The starting design was a minibinder of 63 residues that laid two helices against a largely helical surface of its target, a CBS domain-containing protein from Actinomycetota. Every structure and outcome here, including anything said about binding, came from a computer's prediction, and none was measured at the bench.

Target sequence: MVLPDDPVRSVAAFDPLTATPHDTLRELCARMTEGGCGFLLVVKPGAPAAVVTERDIVRAIGEGAEIDDVWATDVMTREVLEISADAPISEAARLMMTAGVRHLVVRDDAADTDGAGEEAGDAEGEEAAGERVGVVSIRDILEPLLETVEAALARDS

Starting binder sequence: SPQEREDNENLAYVQRLIASLKRAIPGAGGASRRLQESFARNLRIFEGIFLRFRREAEARRRQ

Co-folded model of the target and the binder:
Amino acid sequence: MVLPDDPVRSVAAFDPLTATPHDTLRELCARMTEGGCGFLLVVKPGAPAAVVTERDIVRAIGEGAEIDDVWATDVMTREVLEISADAPISEAARLMMTAGVRHLVVRDDAADTDGAGEEAGDAEGEEAAGERVGVVSIRDILEPLLETVEAALARDS
Amino acid sequence: SPQEREDNENLAYVQRLIASLKRAIPGAGGASRRLQESFARNLRIFEGIFLRFRREAEARRRQ
């Protein structure tokens, strides 16, 4: 049961499918289809996170893009807003509304306790000392909330 | 168009959530006041989302 005040981590995906900047639209479509997911995180060392969504691909094709000649970098959304995994789901929805975006990058750094372990050498520093990066979409928020509310309706009948 | 279809799907999901919240709020008071208040607060947020997404979908059709 997912409530609007629950943390975003409860609906976010922390193992997002990824793409490289030079994946073609054909490769992006194949990856989305095989992974059952409507977005990919574009990974490039030293660059800010970006995403490619089904909407990006549909728009590009509608504008005449050739699926073997157009790349992720040509169609991706470069500025992706971020939210803490601890933030309420309702705050993620509100941010999507106010910014006009349908996806957020989710940062989960709740395991930043590595610095408290003075028993040196137990952790390799803070590279991924519990920090995770995920993605949440508006659909990821809407579907479980709808299920929760409808289950509440069924119990009250 | 594919864009219009996705816009319509998102609006339909938000509209269903709004309708379900409206039906659930009266009964939630009998189960839990905190749950009722949570649903009422979030009803306002999702009504705002519906209006924003509808406005954007309409603007896109005019372009």

The binder's first helix began with polar contacts: D7 formed a salt bridge with target R102, while E9 and N10 engaged target R139. Farther along, Y13, V14, L17 and L21 covered a hydrophobic strip made of target L142, L145, L146 and V149. On the second helix, F39, F46, I49 and F53 met target V149, L145, A93, M97 and I138. The best design at any point served as the template, on which the next changes were made and against which they were judged.

The first design changed E to R at position 6 and R to Q at position 16, and it underperformed in silico. Binder E6 had made no lasting contact, whereas R16 had rested on target L146 and formed a salt bridge with E150. The variant could not be placed on the target with confidence. Losing that bridge may have hurt, as may adding positive charge near the target's arginines, but the two changes were not separated.

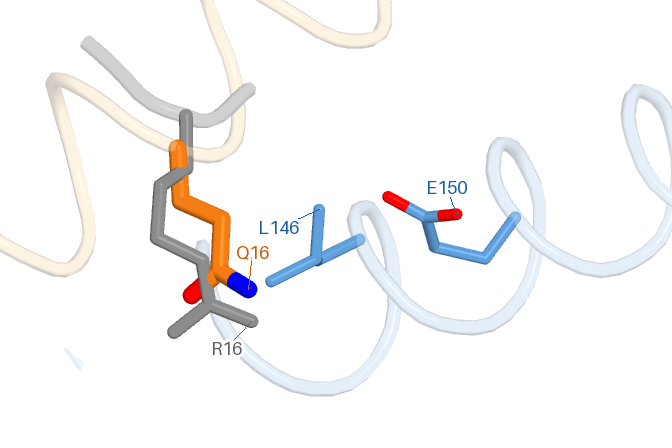
R to Q at position 16 is shown beside target L146 and E150, with the old side chain gray, the new one orange and target residues blue, as in all the close-ups. Dashes in these pictures mark polar contacts in a single prediction; the text follows the consensus of the predictions, so the two can differ.

Changing E to Y at position 6 left the design level with the template in silico. The tyrosine leaned on target R102, as aromatic rings often do with arginine, and binder I45 picked up target S90. These contacts brought no predicted advantage, so the change was not kept.

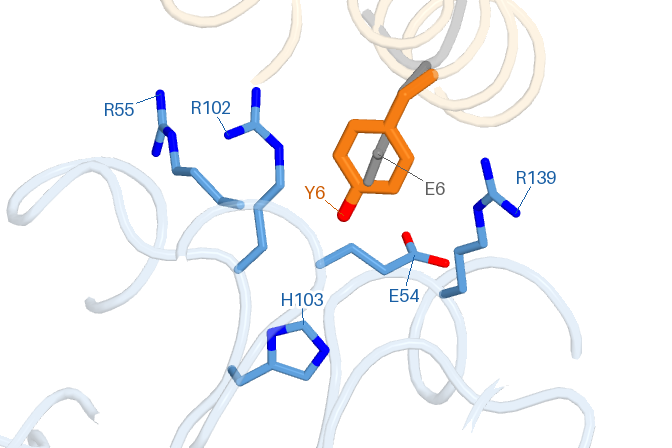
E to Y at position 6 is shown with target E54, R55, R102, H103 and R139.

With N to R at position 10, the design underperformed in silico. The asparagine had been hydrogen bonded to target R139, and with arginine in its place no reliable binding arrangement emerged. A long, positive side chain probably sat poorly so close to target R139 and R102.

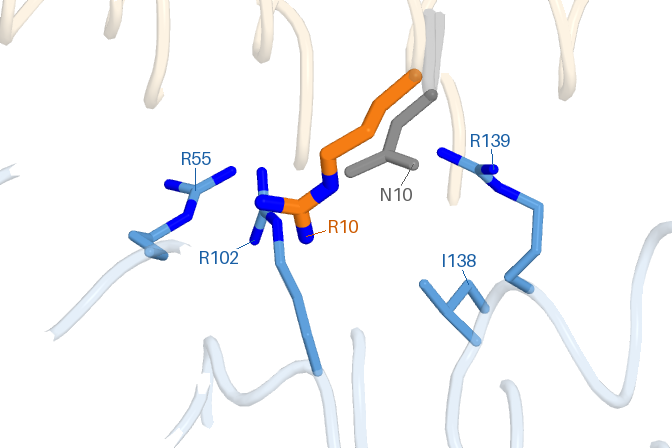
N to R at position 10, overlaid on the earlier design's pose, is shown with target R55, R102, I138 and R139.

The next design combined I to Q at position 49 with E to V at position 56, and it underperformed the template in silico. Binder I49 had nestled against target A93 and M97, while E56 had only grazed G100 and R102. The variant's position on the target was uncertain. A polar amide on a hydrophobic patch was a plausible cause, though removing an acid near R102 could also have contributed.

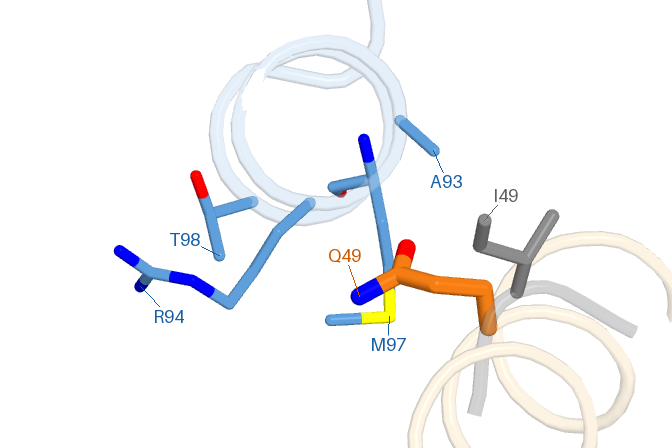
I to Q at position 49, overlaid on the earlier design's pose, is shown with target A93, R94, M97 and T98.

R to H at position 52, together with F to S at position 53, made little difference in silico. Binder R52 had hydrogen bonded to the backbone of target M97 and T98, and F53 had lain against I138. Neither replacement kept a consistent hold on the target, suggesting that these contacts were dispensable in this template. The starting design stayed in place.

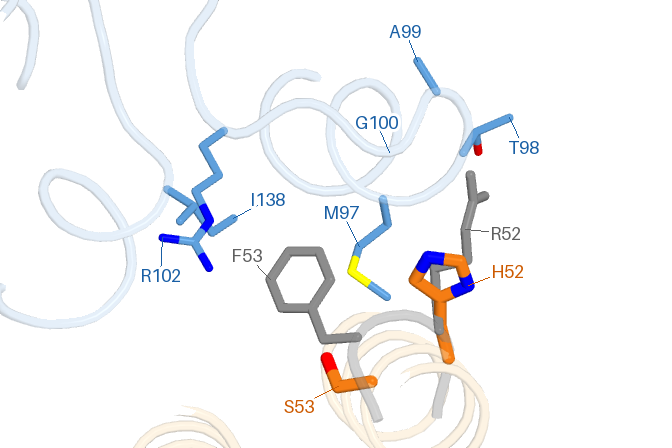
R to H at position 52 and F to S at position 53 are shown with target M97, T98, A99, G100, R102 and I138.

A design with L to R at position 21 underperformed in silico. The leucine had sat against target V149, and the arginine variant found no dependable placement. The likely reason was that this nonpolar stretch offered little to compensate a charged group.

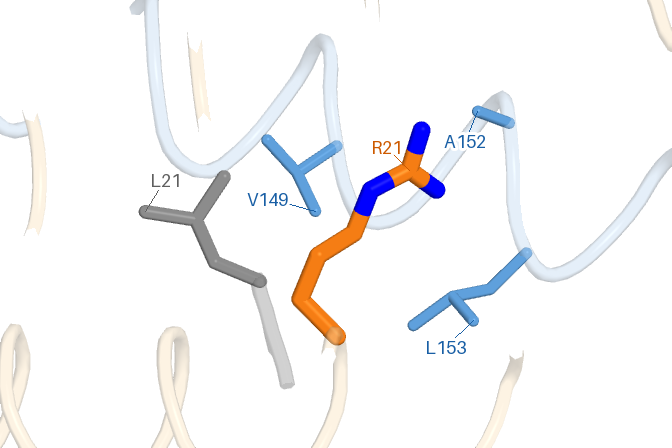
L to R at position 21, overlaid on the earlier design's pose, is shown with target V149, A152 and L153.

Then came Q to E at position 3 and N to M at position 42, and this design outperformed the template in silico by a wide margin. Binder Q3 had only brushed target R55, but the glutamate lay against it and formed a salt bridge. N42 had touched target P4, and the longer, nonpolar methionine kept that contact while reaching S90 and L145. Binder I45 also gained target A93, and R52 gained G100.

Both changes made chemical sense, one pairing opposite charges and the other extending hydrophobic contact. Neither was tested alone, so the credit belonged to the pair, and both went into the new template.

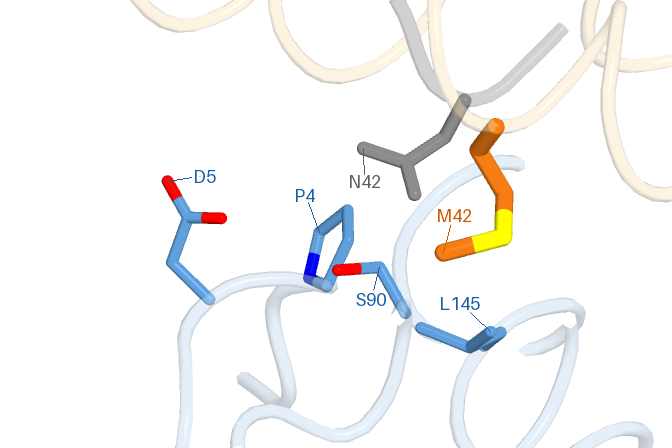
N to M at position 42 is shown with target P4, D5, S90 and L145.

On this template, N to R at position 10 underperformed heavily in silico. Once more, an asparagine hydrogen bonded to target R139 gave way to arginine, and the complex could not be modelled with confidence. The same result in two backgrounds strengthened the inference that bulk and positive charge did not suit this spot.

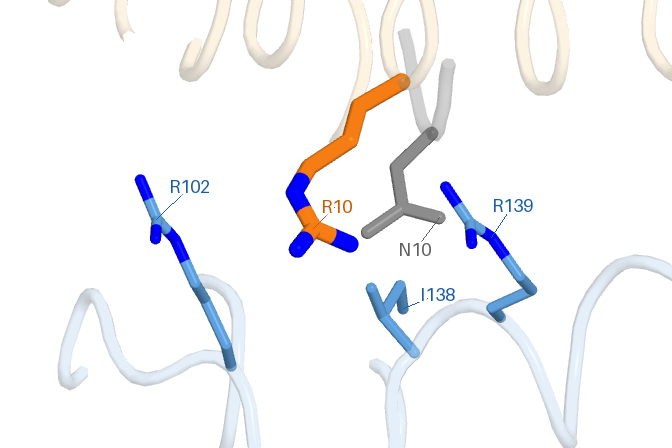
N to R at position 10 is shown with target R102, I138 and R139.

V to I at position 14 performed about as well as the template in silico and was not adopted. Both side chains rested on target L142. Binder L17 now reached L142 too, while E56 lost a salt bridge with target R102. The site apparently had room for an extra carbon without rewarding it.

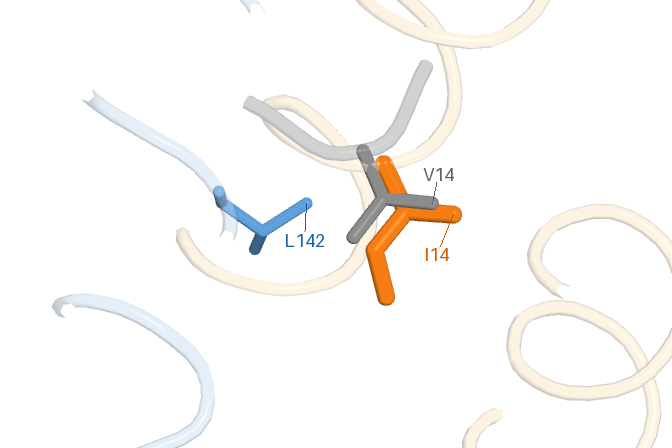
V to I at position 14 is shown with target L142.

The computed outcome was also essentially unchanged for R to L at position 23. Leucine touched target L153 as the arginine had, presumably standing in for its hydrocarbon stem. Binder R52 gained a hydrogen bond to the backbone of target A99, and Y13 lost touch with L146. The template kept its arginine.

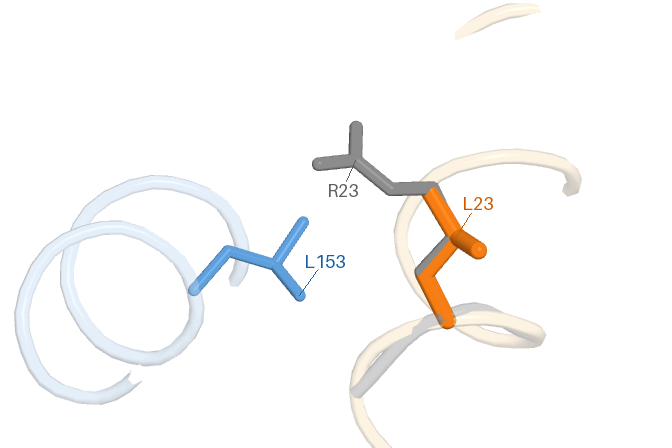
R to L at position 23 is shown with target L153.

A design carrying E to A at position 9 matched the template in silico, and the change was set aside. The glutamate's salt bridge with target R139 gave way to a glancing contact, while binder L17 gained target L142. That bridge seemed to add little, as is common when water competes for both charges.

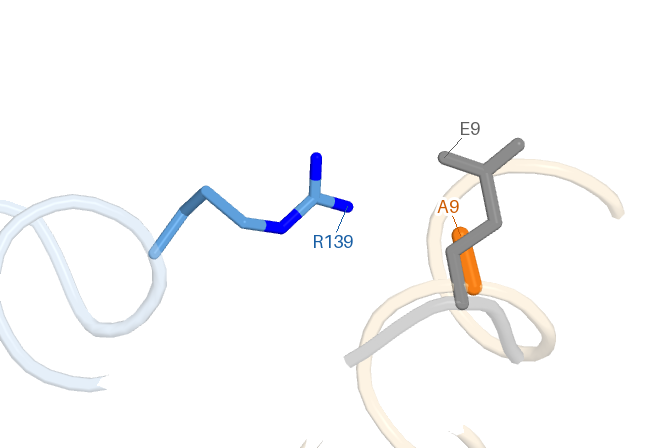
E to A at position 9 is shown with target R139.

With Q to L at position 36, the design outperformed the template in silico. The glutamine had no persistent contact, and the leucine only skimmed target A152 and D156, but the binder as a whole shifted. Binder E3 added a salt bridge with target R102, and N10 settled against L142, while E9, N10 and Y13 all let go of target R139.

The leucine's own contacts were too light to explain the gain, which may have come from the altered seating. This design became the template.

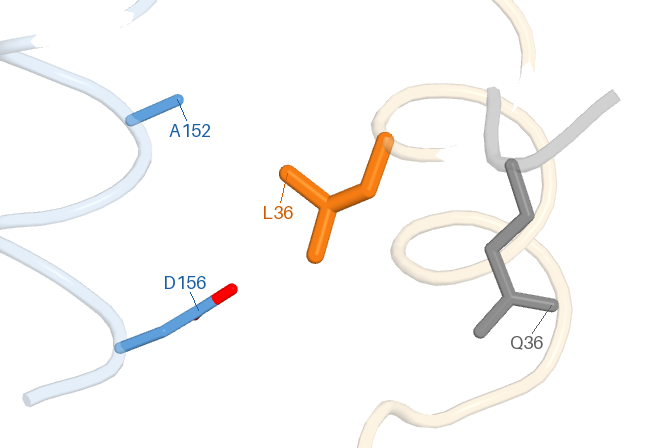
Q to L at position 36 is shown with target A152 and D156.

S to A at position 20 neither outperformed nor underperformed the new template in silico, and was not retained. Either small side chain lay against target L153, so the hydroxyl appeared unnecessary. Binder R60 also came near the similarly charged target R55.

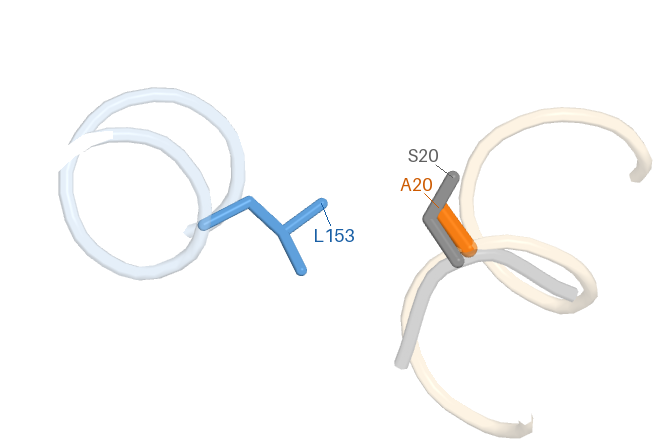
S to A at position 20 is shown with target L153.

Changing D to N at position 7 gave a comparable result to the template in silico. The neutral amide lost the salt bridge with target R102, and binder E3, N10 and L17 lost their close fit to target R102, L142 and L146, respectively. The acid at position 3 may have supplied enough negative charge, but the template retained D7.

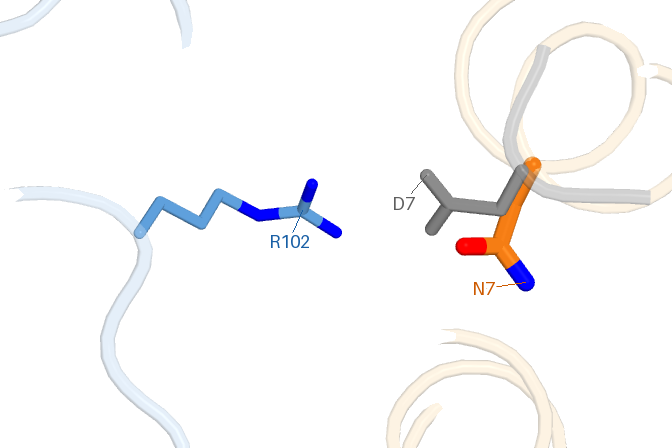
D to N at position 7 is shown with target R102.

G to Q at position 48 came out about even in silico. Glycine had scarcely reached target M97, whereas glutamine lay against it. Although glutamine also generally suits a helix better, no predicted benefit followed and the glycine stayed.

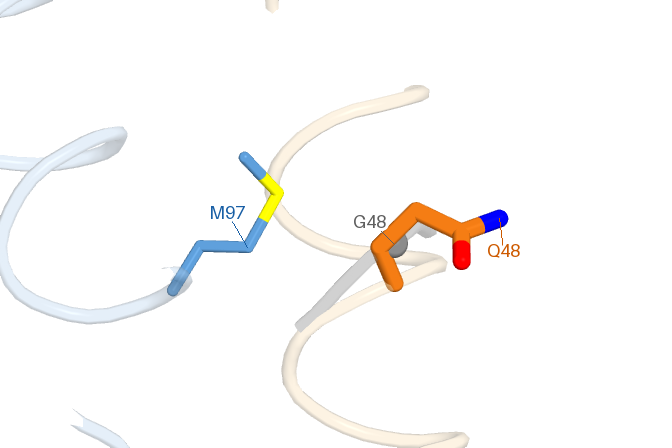
G to Q at position 48 is shown with target M97.

For L to Y at position 21, performance in silico stayed close to the template's. Tyrosine preserved the leucine's contacts with target V149 and L153 and added a hydrogen bond to the V149 backbone. Elsewhere, binder L17 lost target L146, F39 lost L145, and M42 lost I89. Unlike the earlier arginine, an uncharged ring seemed acceptable here, though it was not carried forward.

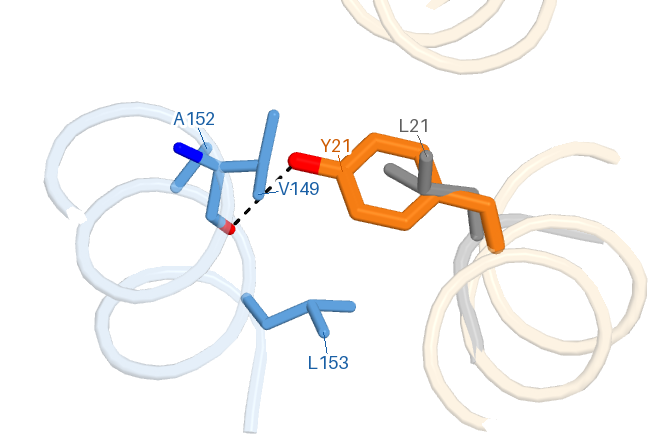
L to Y at position 21 is shown with target V149, A152 and L153.

Pairing E to Y at position 6 with V to I at position 14 produced a design on a par with the template in silico. Where the glutamate had lacked a regular partner, tyrosine hydrogen bonded to target E143, and isoleucine met L142 more fully than valine had. Binder M42 gained target A93, but L17 lost L146 and R60 approached R55. As when they were tried singly, these changes were left behind.

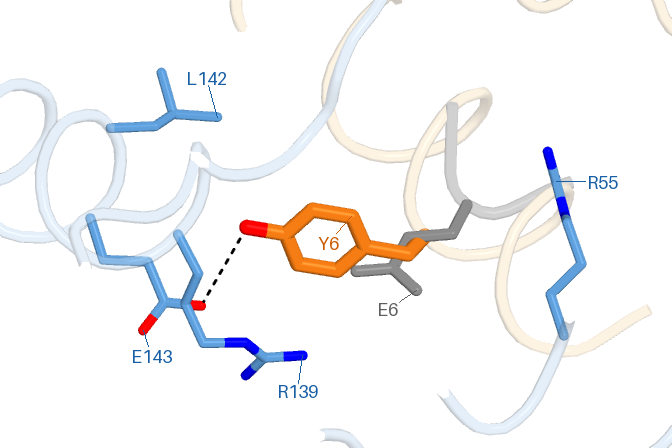
E to Y at position 6 is shown with target R55, R139, L142 and E143.

K to E at position 22 with E to T at position 37 had no appreciable effect in silico. Neither position engaged the target consistently before or after, which probably explained the tolerance. Binder L17 again lost target L146 and R60 neared R55, and the template stood.

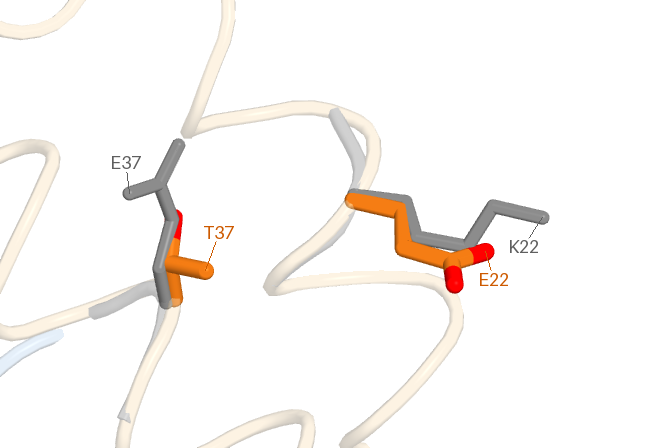
K to E at position 22 and E to T at position 37 are shown, with no target residue near enough to draw.

The best design overall therefore carried Q to E at position 3, Q to L at position 36 and N to M at position 42. It far outperformed the starting design in silico, and its interface was predicted with confidence.

Final binder sequence: SPEEREDNENLAYVQRLIASLKRAIPGAGGASRRLLESFARMLRIFEGIFLRFRREAEARRRQ

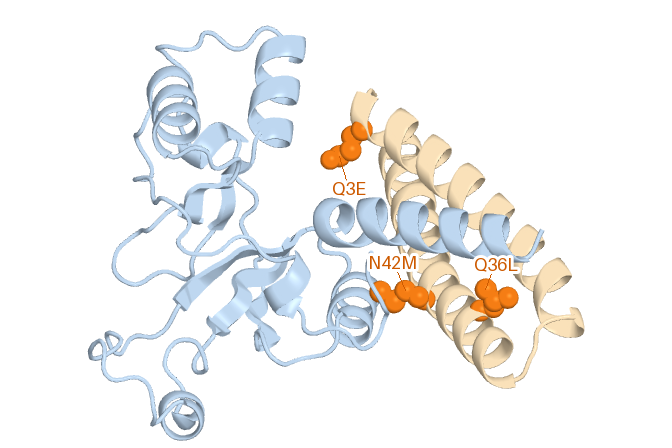
The whole final complex is shown with the target pale blue, the binder pale orange and the side chains that differ from the start as orange spheres.

For this target, the predictions favored a broad hydrophobic face with acidic residues at one end. Binder L17, L21, F39, L43, F46 and F50 covered the target surface running from I138 to L153, with Y13 adding a hydrogen bond to E150. Binder M42, I45 and I49 extended that nonpolar face over target P4, I89, A93, M96 and M97. Many of these positions were never varied, so their roles rested on modelled contacts alone.

The favored design also had glutamate at position 3 facing target R55 and R102, introduced together with methionine at 42, and leucine at 36 on the rim. Binder D7, R52 and F53 made contacts but tolerated replacement, and extra contacts from positions 6, 14 and 48 brought no clear gain. The predictions argued against arginine at position 10, beside the target's own arginines, and at position 21, on its hydrophobic strip. More tentatively, since the changes came in pairs, they discouraged a polar residue at 49 along with valine at 56, and arginine at 6 along with glutamine at 16.